# Fitting a helical minibinder to a PIN domain

The binding site on this PIN domain-containing protein from Thermoplasmatales posed a problem of mixed chemistry. Its helices displayed leucines, isoleucines and a phenylalanine right beside acidic and basic side chains, so a binder had to cover greasy surface while accommodating charges that prefer water. All structures and binding outcomes here were computed, not measured.

Target sequence: MEKKYLIDGASLIKIFLIKPDSAIDFIENSCIIESCYSEIGDLISNRCSMEEAEDEKARITSLGDDLIDILKSVEIVPVLWDDFKTMLNIAIYKKLNFKEVSYLWAAKENKLILITDSQRISKAAVELDITAKTVEDI

Starting binder: SKEEKEDKIAKKLMRQYLKAVEKEAEDKELSEDEELEIVLSAFFDLASNKALDPKKRKLVEKFIRRLLKEIKKRLKKKKKKK

Predicted structure:
């Protein structure tokens, strides 16, 4: 296995704010799942919709484009259809949505450290014997 | 160096802004999800005219843009080797 971490979209953003000196090595050693694209896209879209000035919208989208370029180069760990029934049972039993379960399952199957600040996911990770850490722990 | 001094200032400004956002979340007794959304929004606020005066904002933006550029360079280099 080449990568150490599985990160969510929030963790990708927060590393720059909390531990900027660690950001390069952290992201270089990280992978994502496909839903991370929509997480980042939603953050950019929502932030732009709040902004009225066109030059400020341009600054936000420029920064968002850089994040998207980074995501295009980050390894994607697949979430396989073969595992769908197992993932559905976890989602029902732990009362998680499928995105949350996808992070947990991808981390478990690929023996990755899941990096998330979500308490819902972190609690479930403990119960499923999945190593989870926050961005602050990096 | 001049770049090292500017980076120290940028990181200090980012930390100060993040602390202010977290303080506001605490004072308003925001839920964890609400606080997370505000903290994530802070990243984009630092790139806009809302968070800092124009001079301070340029220092933060320069630092963040350099980090993003270096990350893209490192990832491109690794992908090429695969």
């Amino acid at each position: 296995m080449e990568k150490k971490y599985l990160i969510d979209g929030a963790s990708l953003i927060k590393i720059f704010l909390i531990k900027p000196d660690s950001a390069i090595d952290f992201i270089e050693n990280s992978c994502i799942i496909e839903s991370c694209y929509s997480e980042i896209g939603d953050l950019i879209s929502n932030r732009c919709s709040m902004e009225e000035a066109e030059d400020e919208k341009a600054r936000i989208t420029s920064l968002g484009d850089d994040l998207i370029d980074i995501l295009k180069s980050v390894e994607i760990v697949p979430v396989l259809w073969d595992d769908f029934k197992t993932m559905l049972n976890i989602a029902i039993y732990k009362k998680l949505n499928f995105k949350e379960v996808s992070y947990l399952w991808a981390a478990k199957e690929n023996k990755l450290i899941l990096i998330t600040d979500s308490q819902r996911i972190s609690k479930a990770a403990v119960e499923l014997d999945i190593t989870a850490k926050t961005v602050e722990d990096i | 160096s001049k770049e090292e001094k500017e980076d120290k200032i940028a990181k200090k400004l980012m930390r100060q802004y993040l602390k202010a956002v977290e303080k506001e979340a605490e004072d308003k007794e925001l839920s964890e999800d609400e606080e997370l959304e505000i903290v994530l929004s802070a990243f984009f606020d630092l790139a806009s005219n809302k968070a800092l005066d124009p001079k301070k904002r340029k220092l933060v933006e320069k630092f963040i843009r350099r980090l993003l550029k270096e990350i893209k360079k490192r990832l491109k280099k690794k992908k090429k080797k695969k």

The binder had 82 residues and three helices. Each trial made a pair of swaps in the best design so far, called the reference. Swap positions always refer to the binder.

## The rim and the hydrophobic center

Trial 1 swapped L to V at position 18 in helix 1 and E to R at position 61 in helix 3. Afterward, the binder was predicted to hold the target about as tightly as the reference did. The smaller valine still reached target L17, while arginine replaced a salt bridge to target R59 with a meeting of like charges. That bridge apparently mattered little. The starting design remained the reference.

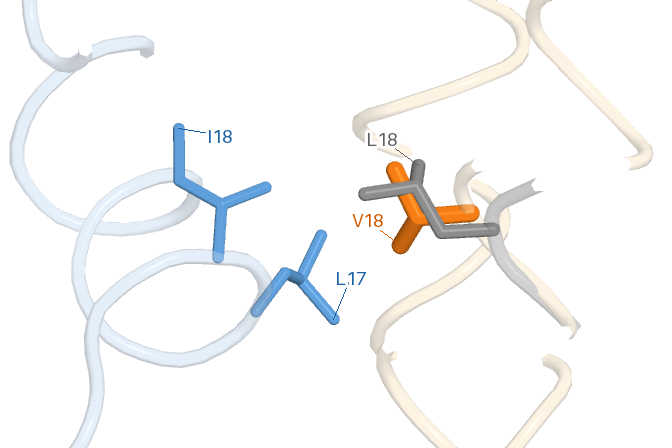
L to V at position 18 near target L17 and I18, with the old side chain gray, the new one orange and target residues blue. Dashes in these pictures mark polar contacts in a single prediction; the text goes by what most predictions agree on, which may be fewer bonds.

Trial 2 swapped L to A at position 46 in helix 2 and L to Y at position 68 in helix 3. Honestly, the prediction looked like a large step backward. Binder L46 had only grazed target L17, whereas L68 had nestled against target F16, D66 and I70. The mutant could not be placed reliably, but crowding by the larger, more polar tyrosine was a plausible cause.

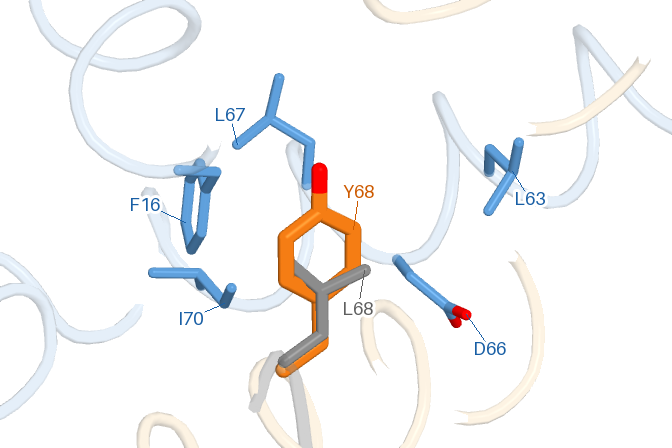
L to Y at position 68 among target F16, D66 and I70.

In trial 3, F to K at position 44 in helix 2 and E to I at position 70 in helix 3 left a far weaker predicted binder. The phenylalanine had occupied a pocket lined by target L43, I44, R47, I60, L63 and L67, and the glutamate had leaned on target I24. No dependable complex emerged. Burying lysine's charge in a greasy pocket beside an arginine was probably costly.

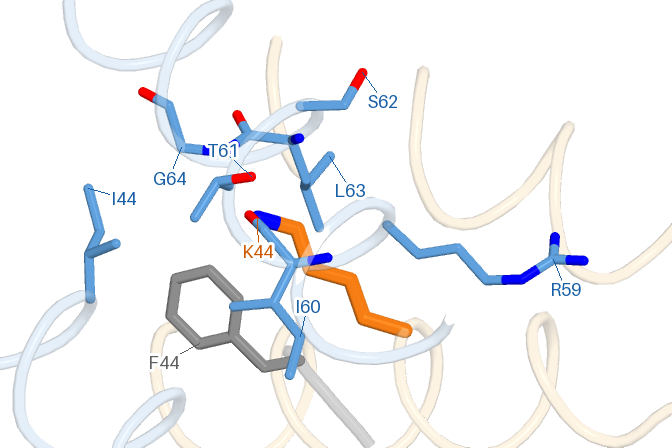
F to K at position 44, laid onto the reference pose, near target I44, I60 and L63.

Trial 4 swapped L to V at position 40 and F to K at position 43, both in helix 2. The modelled grip became much looser than the reference's. The leucine had touched target A10, I13, K14 and L43, and the ring had covered target I13, F16, L17, L63 and L67. The new arrangement was uncertain, though trading hydrophobic bulk for a charge likely suited this surface poorly.

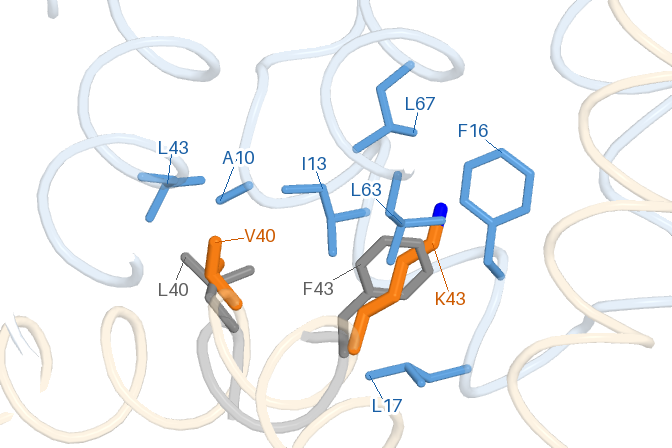
L to V at position 40 and F to K at position 43 beside target I13, F16, L17 and L43.

## Along helices 2 and 3

Trial 5 swapped E to L at position 32 in helix 2 and I to F at position 64 in helix 3. In the prediction, this looked like a wash. Position 32 moved from target Q119 to D8, K99, E100, Y103 and I121, with a backbone hydrogen bond to E100. Position 64 went from skimming target L63 to resting on L17. Binder L40, F43 and F44 each lost some packing, perhaps cancelling those gains.

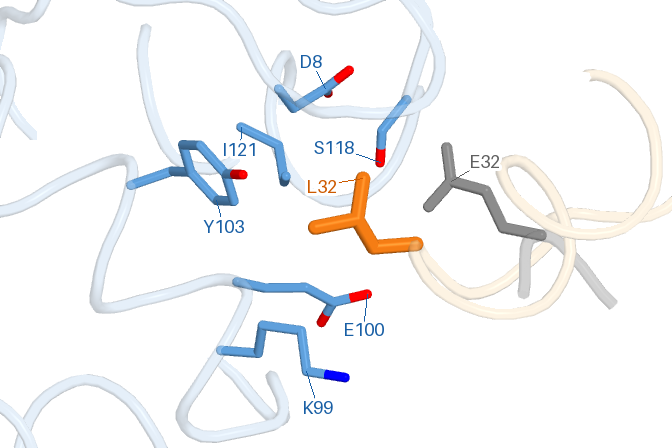
E to L at position 32 near target K99, E100 and Y103, with the old binder laid onto the new pose.

In trial 6, F to P at position 43 and I to F at position 71 in helix 3 left a weaker computed binder. Proline kept target I13 and L17 but lost F16, L63 and L67, and it may have strained its helix, since it lacks a backbone hydrogen bond donor. The new ring at 71 gained target E28 but gave up F16 and A23. Either swap could have been responsible.

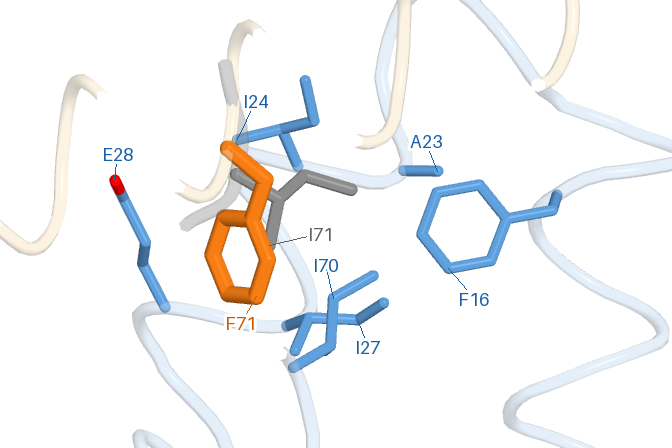
I to F at position 71 among target F16, I24, I27 and I70.

Trial 7 swapped F to L at position 44 and L to M at position 75, late in helix 3. The binder was then expected to hold on more loosely than the reference. Binder L75 had rested on target S73, and the mutant's contacts were too uncertain to read. Leucine preserved the greasy character of 44, so its smaller size or different shape may have been the trouble.

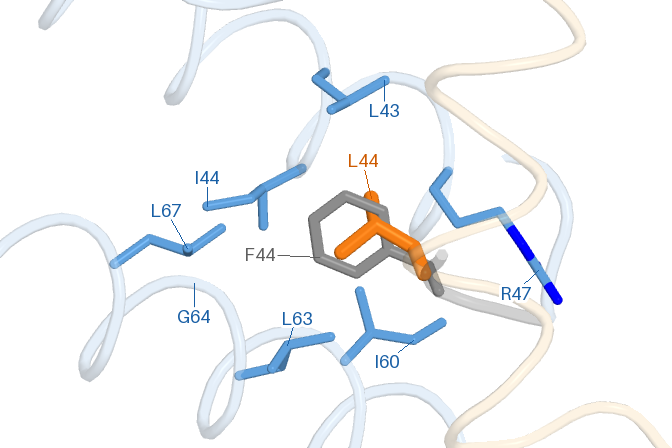
F to L at position 44 among target L43, I44, I60 and L63.

Trial 8 swapped F to I at position 43 and A to E at position 47, a helical turn away. The modelled mutant looked neither better nor worse. Isoleucine retained target I13, F16 and L17 while losing L63 and L67. Glutamate formed a salt bridge with target R59, which alanine had only brushed. Either the ring at 43 was dispensable or the bridge made up for it. Neither swap was kept.

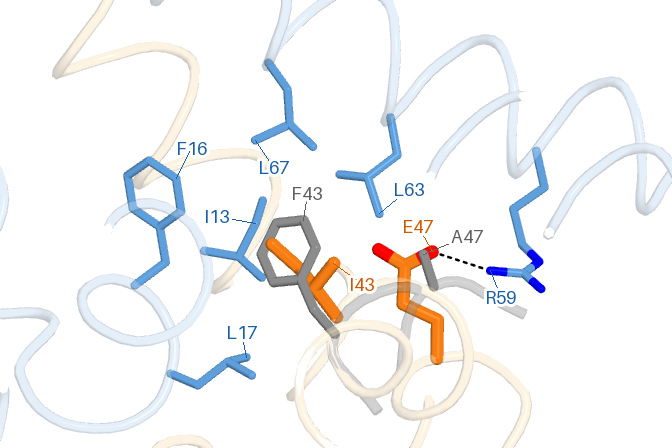
F to I at position 43 and A to E at position 47 near target I13, L17 and R59.

In trial 9, L to V at position 36 in helix 2 and F to L at position 44 left the binder weaker in the prediction. Position 36 stayed marginal, shifting from target K14 toward A10. Leucine at 44 held target L43, R47 and L63 but no longer reached I44, I60 or L67, suggesting an underfilled pocket.

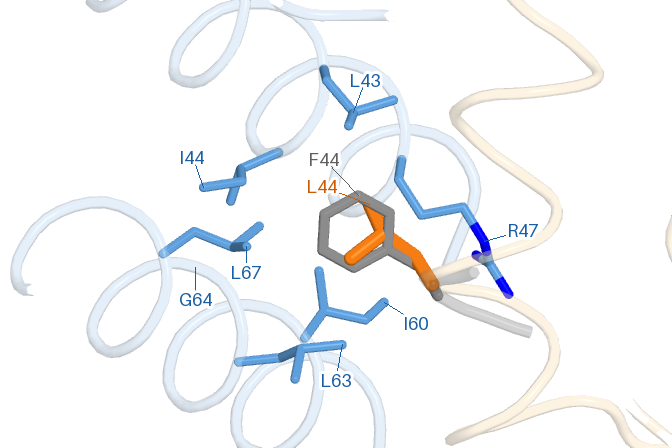
F to L at position 44 with target L43, R47, I60 and L63.

Trial 10 swapped L to F at position 40 and F to Y at position 43. With these, the computed hold was looser than the reference's. The ring at 40 gained target I44 but left A10 and K14, while tyrosine kept only target F16 and L17. Binder F44 also lost target L67, so the added bulk may have disturbed the neighboring fit.

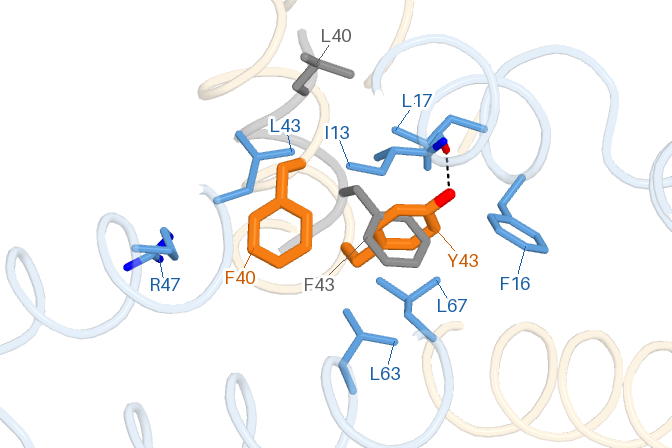
L to F at position 40 and F to Y at position 43 near target I13, F16, L17 and L43.

Trial 11 swapped F to L at position 43 and F to I at position 44. This mutant looked like a step backward in predicted binding. Both side chains lost target L67, and position 43 also lost target L63. Much of the packing survived, but the smaller residues seemed unable to reach as far as the rings had.

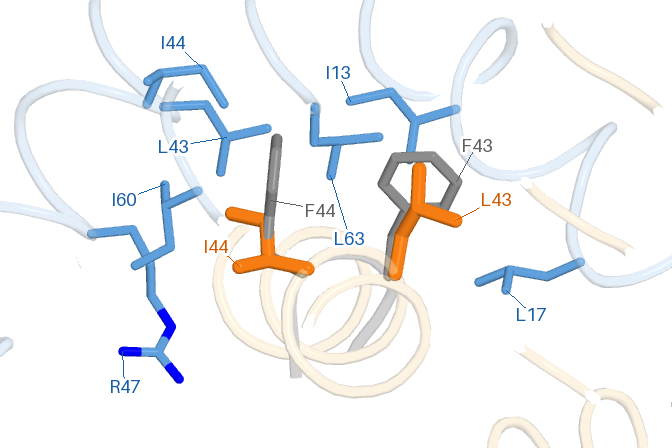
F to L at position 43 and F to I at position 44 beside target I13, L17, I44 and I60.

## Salt bridges and their greasy neighbors

In trial 12, K to N at position 11 in helix 1 and D to W at position 45 in helix 2 left a much weaker modelled binder. The lysine had touched target P20 and paired with D21, and the aspartate had paired with target R47. No trustworthy placement was found. Neither neutral replacement could form a salt bridge, which may have hurt, as may tryptophan's bulk.

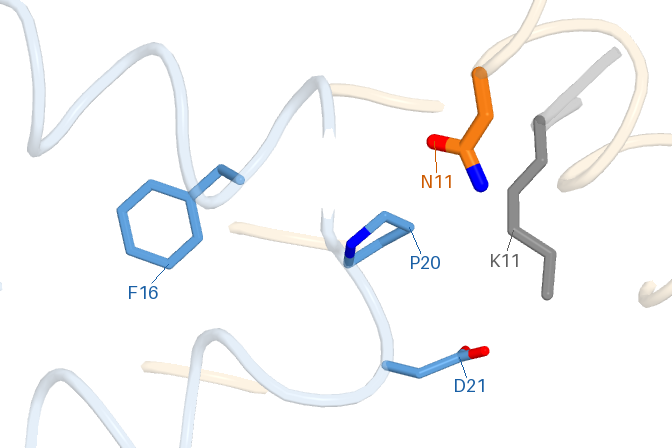
K to N at position 11 near target F16, P20 and D21.

Trial 13 swapped F to R at position 44 and L to I at position 68. Afterward, the binder was predicted to grip more loosely than the reference, and its position was unclear. Arginine probably shared lysine's difficulty in the hydrophobic pocket. Isoleucine, which branches closer to the backbone than leucine, might also have fitted target F16 and I70 less well.

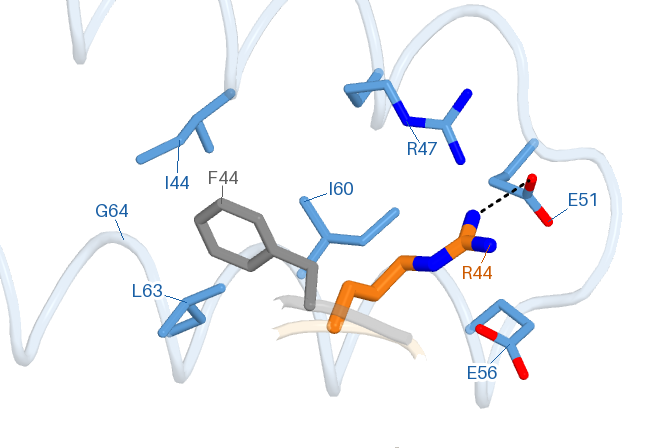
F to R at position 44 near target I44, R47, I60 and L63.

Trial 14 swapped L to Y at position 40 and D to W at position 45. Honestly, the computed result looked like a setback. Without a reliable structure, the cause stayed open: tyrosine may have crowded leucine's spot by target I13 and L43, while tryptophan again removed the charge that had paired with target R47.

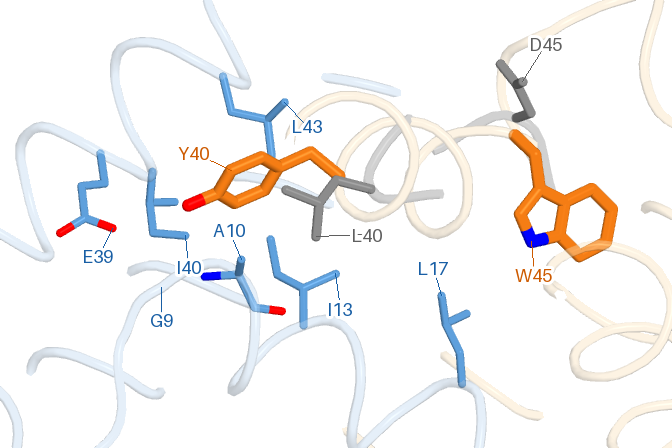
L to Y at position 40 and D to W at position 45 with target A10, I13 and L43.

## The patch around target P20 and I24

In trial 15, L to M at position 67 and I to V at position 71, both in helix 3, left an about equally good predicted binder. Methionine kept target F16 and P20 but lost I24. Valine kept target I24, I27 and I70 but lost F16 and A23. This patch appeared to tolerate modest hydrophobic changes, and the reference stayed as it was.

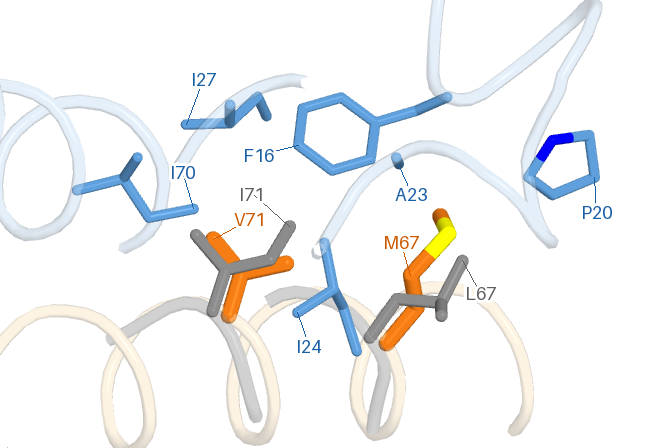
L to M at position 67 and I to V at position 71 near target F16, P20 and I24.

Trial 16 swapped L to F at position 40 and L to H at position 67. The expected hold was looser than the reference's. Phenylalanine again traded target A10 and K14 for I44. The more polar histidine lost target F16 and I24 and merely skimmed P20 and D21, while binder R65 lost some contact with target S62. Both swaps may have contributed.

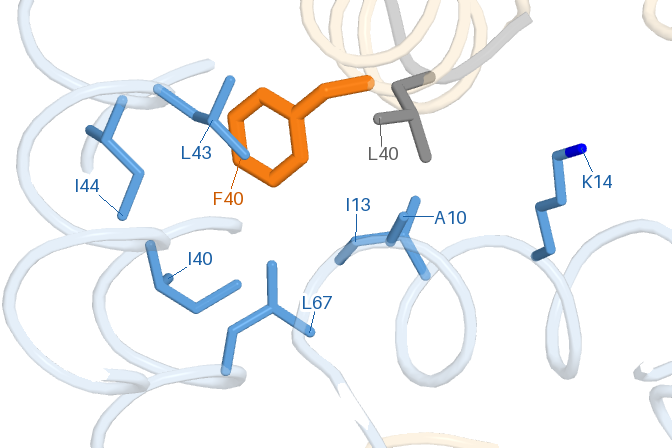
L to F at position 40 among target A10, I13, L43 and I44.

## The polar flanks and the central pocket

Trial 17 swapped D to E at position 33, early in helix 2, and R to K at position 74 in helix 3. The mutant looked like a large improvement in predicted binding. Aspartate had made no lasting contact, but the longer glutamate formed a salt bridge with target K99, despite lying near the target's acidic E39. Lysine still lay against target I24 and E28, without arginine's salt bridges to D25 and E28.

Elsewhere, binder R15 gained a hydrogen bond to the backbone of target I18 and a salt bridge with target E136. The extra reach at 33 was an appealing explanation, but the swaps were never tested apart. Both were carried into the new reference.

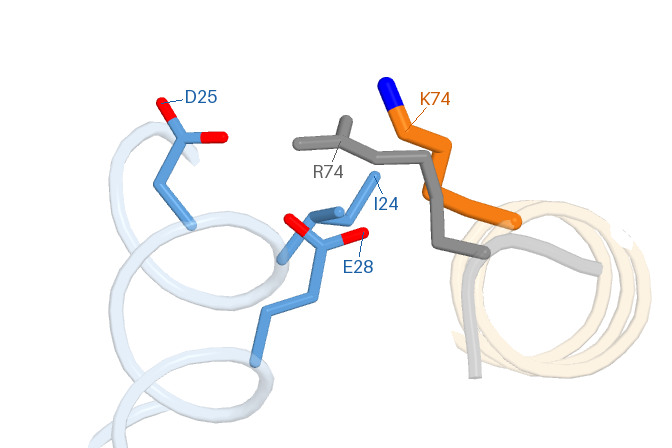
R to K at position 74 beside target I24, D25 and E28.

In trial 18, E to R at position 35 in helix 2 and F to Y at position 63 in helix 3 left a stronger predicted binder than that reference. Glutamate had hardly reached target A10 and D117, whereas arginine settled against both, plausibly because a long, positive side chain suited the acidic D117. Tyrosine kept phenylalanine's contact with target P20, and its share of the gain was unknown. Both swaps joined the reference.

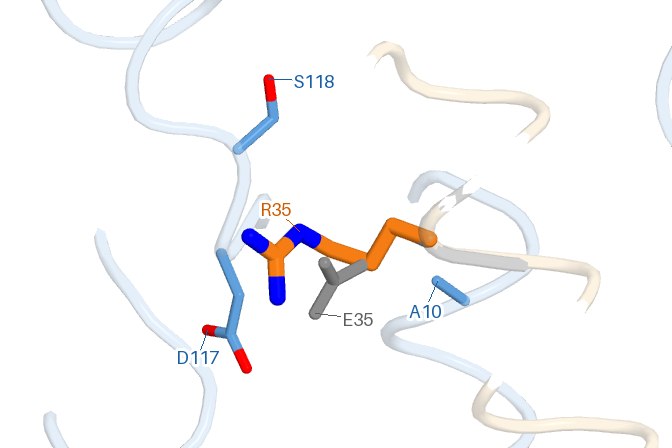
E to R at position 35 near target A10, D117 and S118.

Trial 19 repeated F to L at position 43 and F to I at position 44. The modelled binder held on more loosely than the updated reference. Leucine kept target I13, L17 and L67 and added L63, and isoleucine kept target I44, R47, I60 and L63, so these contacts did not explain the drop. Losses elsewhere, including binder N49's hydrogen bond to target E56, may have played a part.

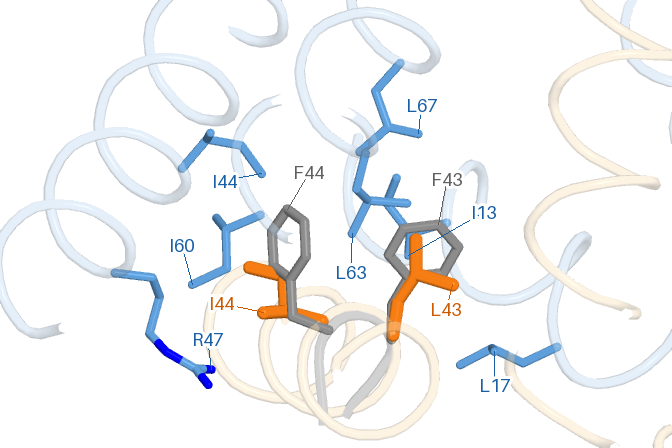
F to L at position 43 and F to I at position 44 among target I13, L17, I60 and L63.

## The whole interface

The best design came from trial 18 and was predicted to bind far better than the start, with a confidently modelled interface. It carried D to E at position 33, E to R at position 35, F to Y at position 63 and R to K at position 74.

Final binder: SKEEKEDKIAKKLMRQYLKAVEKEAEDKELSEEERLEIVLSAFFDLASNKALDPKKRKLVEKYIRRLLKEIKKKLKKKKKKK

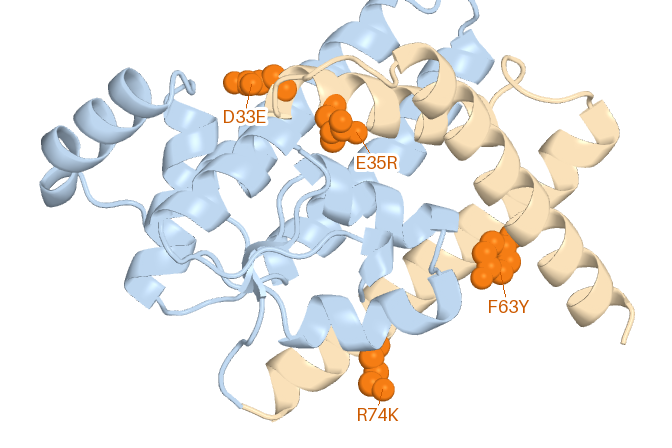
The final complex, with the target pale blue, the binder pale orange and side chains that differ from the start as orange spheres.

Against this target, the predictions favored a closely fitted hydrophobic center, although paired swaps made each position's role an inference. The clearest preference was phenylalanine at binder position 44, facing target I44, I60 and L63: every design with an aliphatic or charged replacement fared worse. The same held for every replacement of leucine at 40, smaller or aromatic. Position 43 suited phenylalanine, with isoleucine tolerated alongside glutamate at 47. On helix 3, the predictions favored leucine at 68, leucine or methionine at 67, and isoleucine or valine at 71.

Around that center, they favored keeping binder K11 and D45 opposite target D21 and R47, and placing long charged side chains early in helix 2: E33, which arrived with K74, and R35, which arrived with Y63. In the final model, binder E33 hydrogen bonded to target N97 instead of pairing with K99, so reach may have mattered more than a particular partner. The changes to avoid were charges or proline in the hydrophobic center, extra bulk at 40, 45 or 68, and loss of the ring at 44.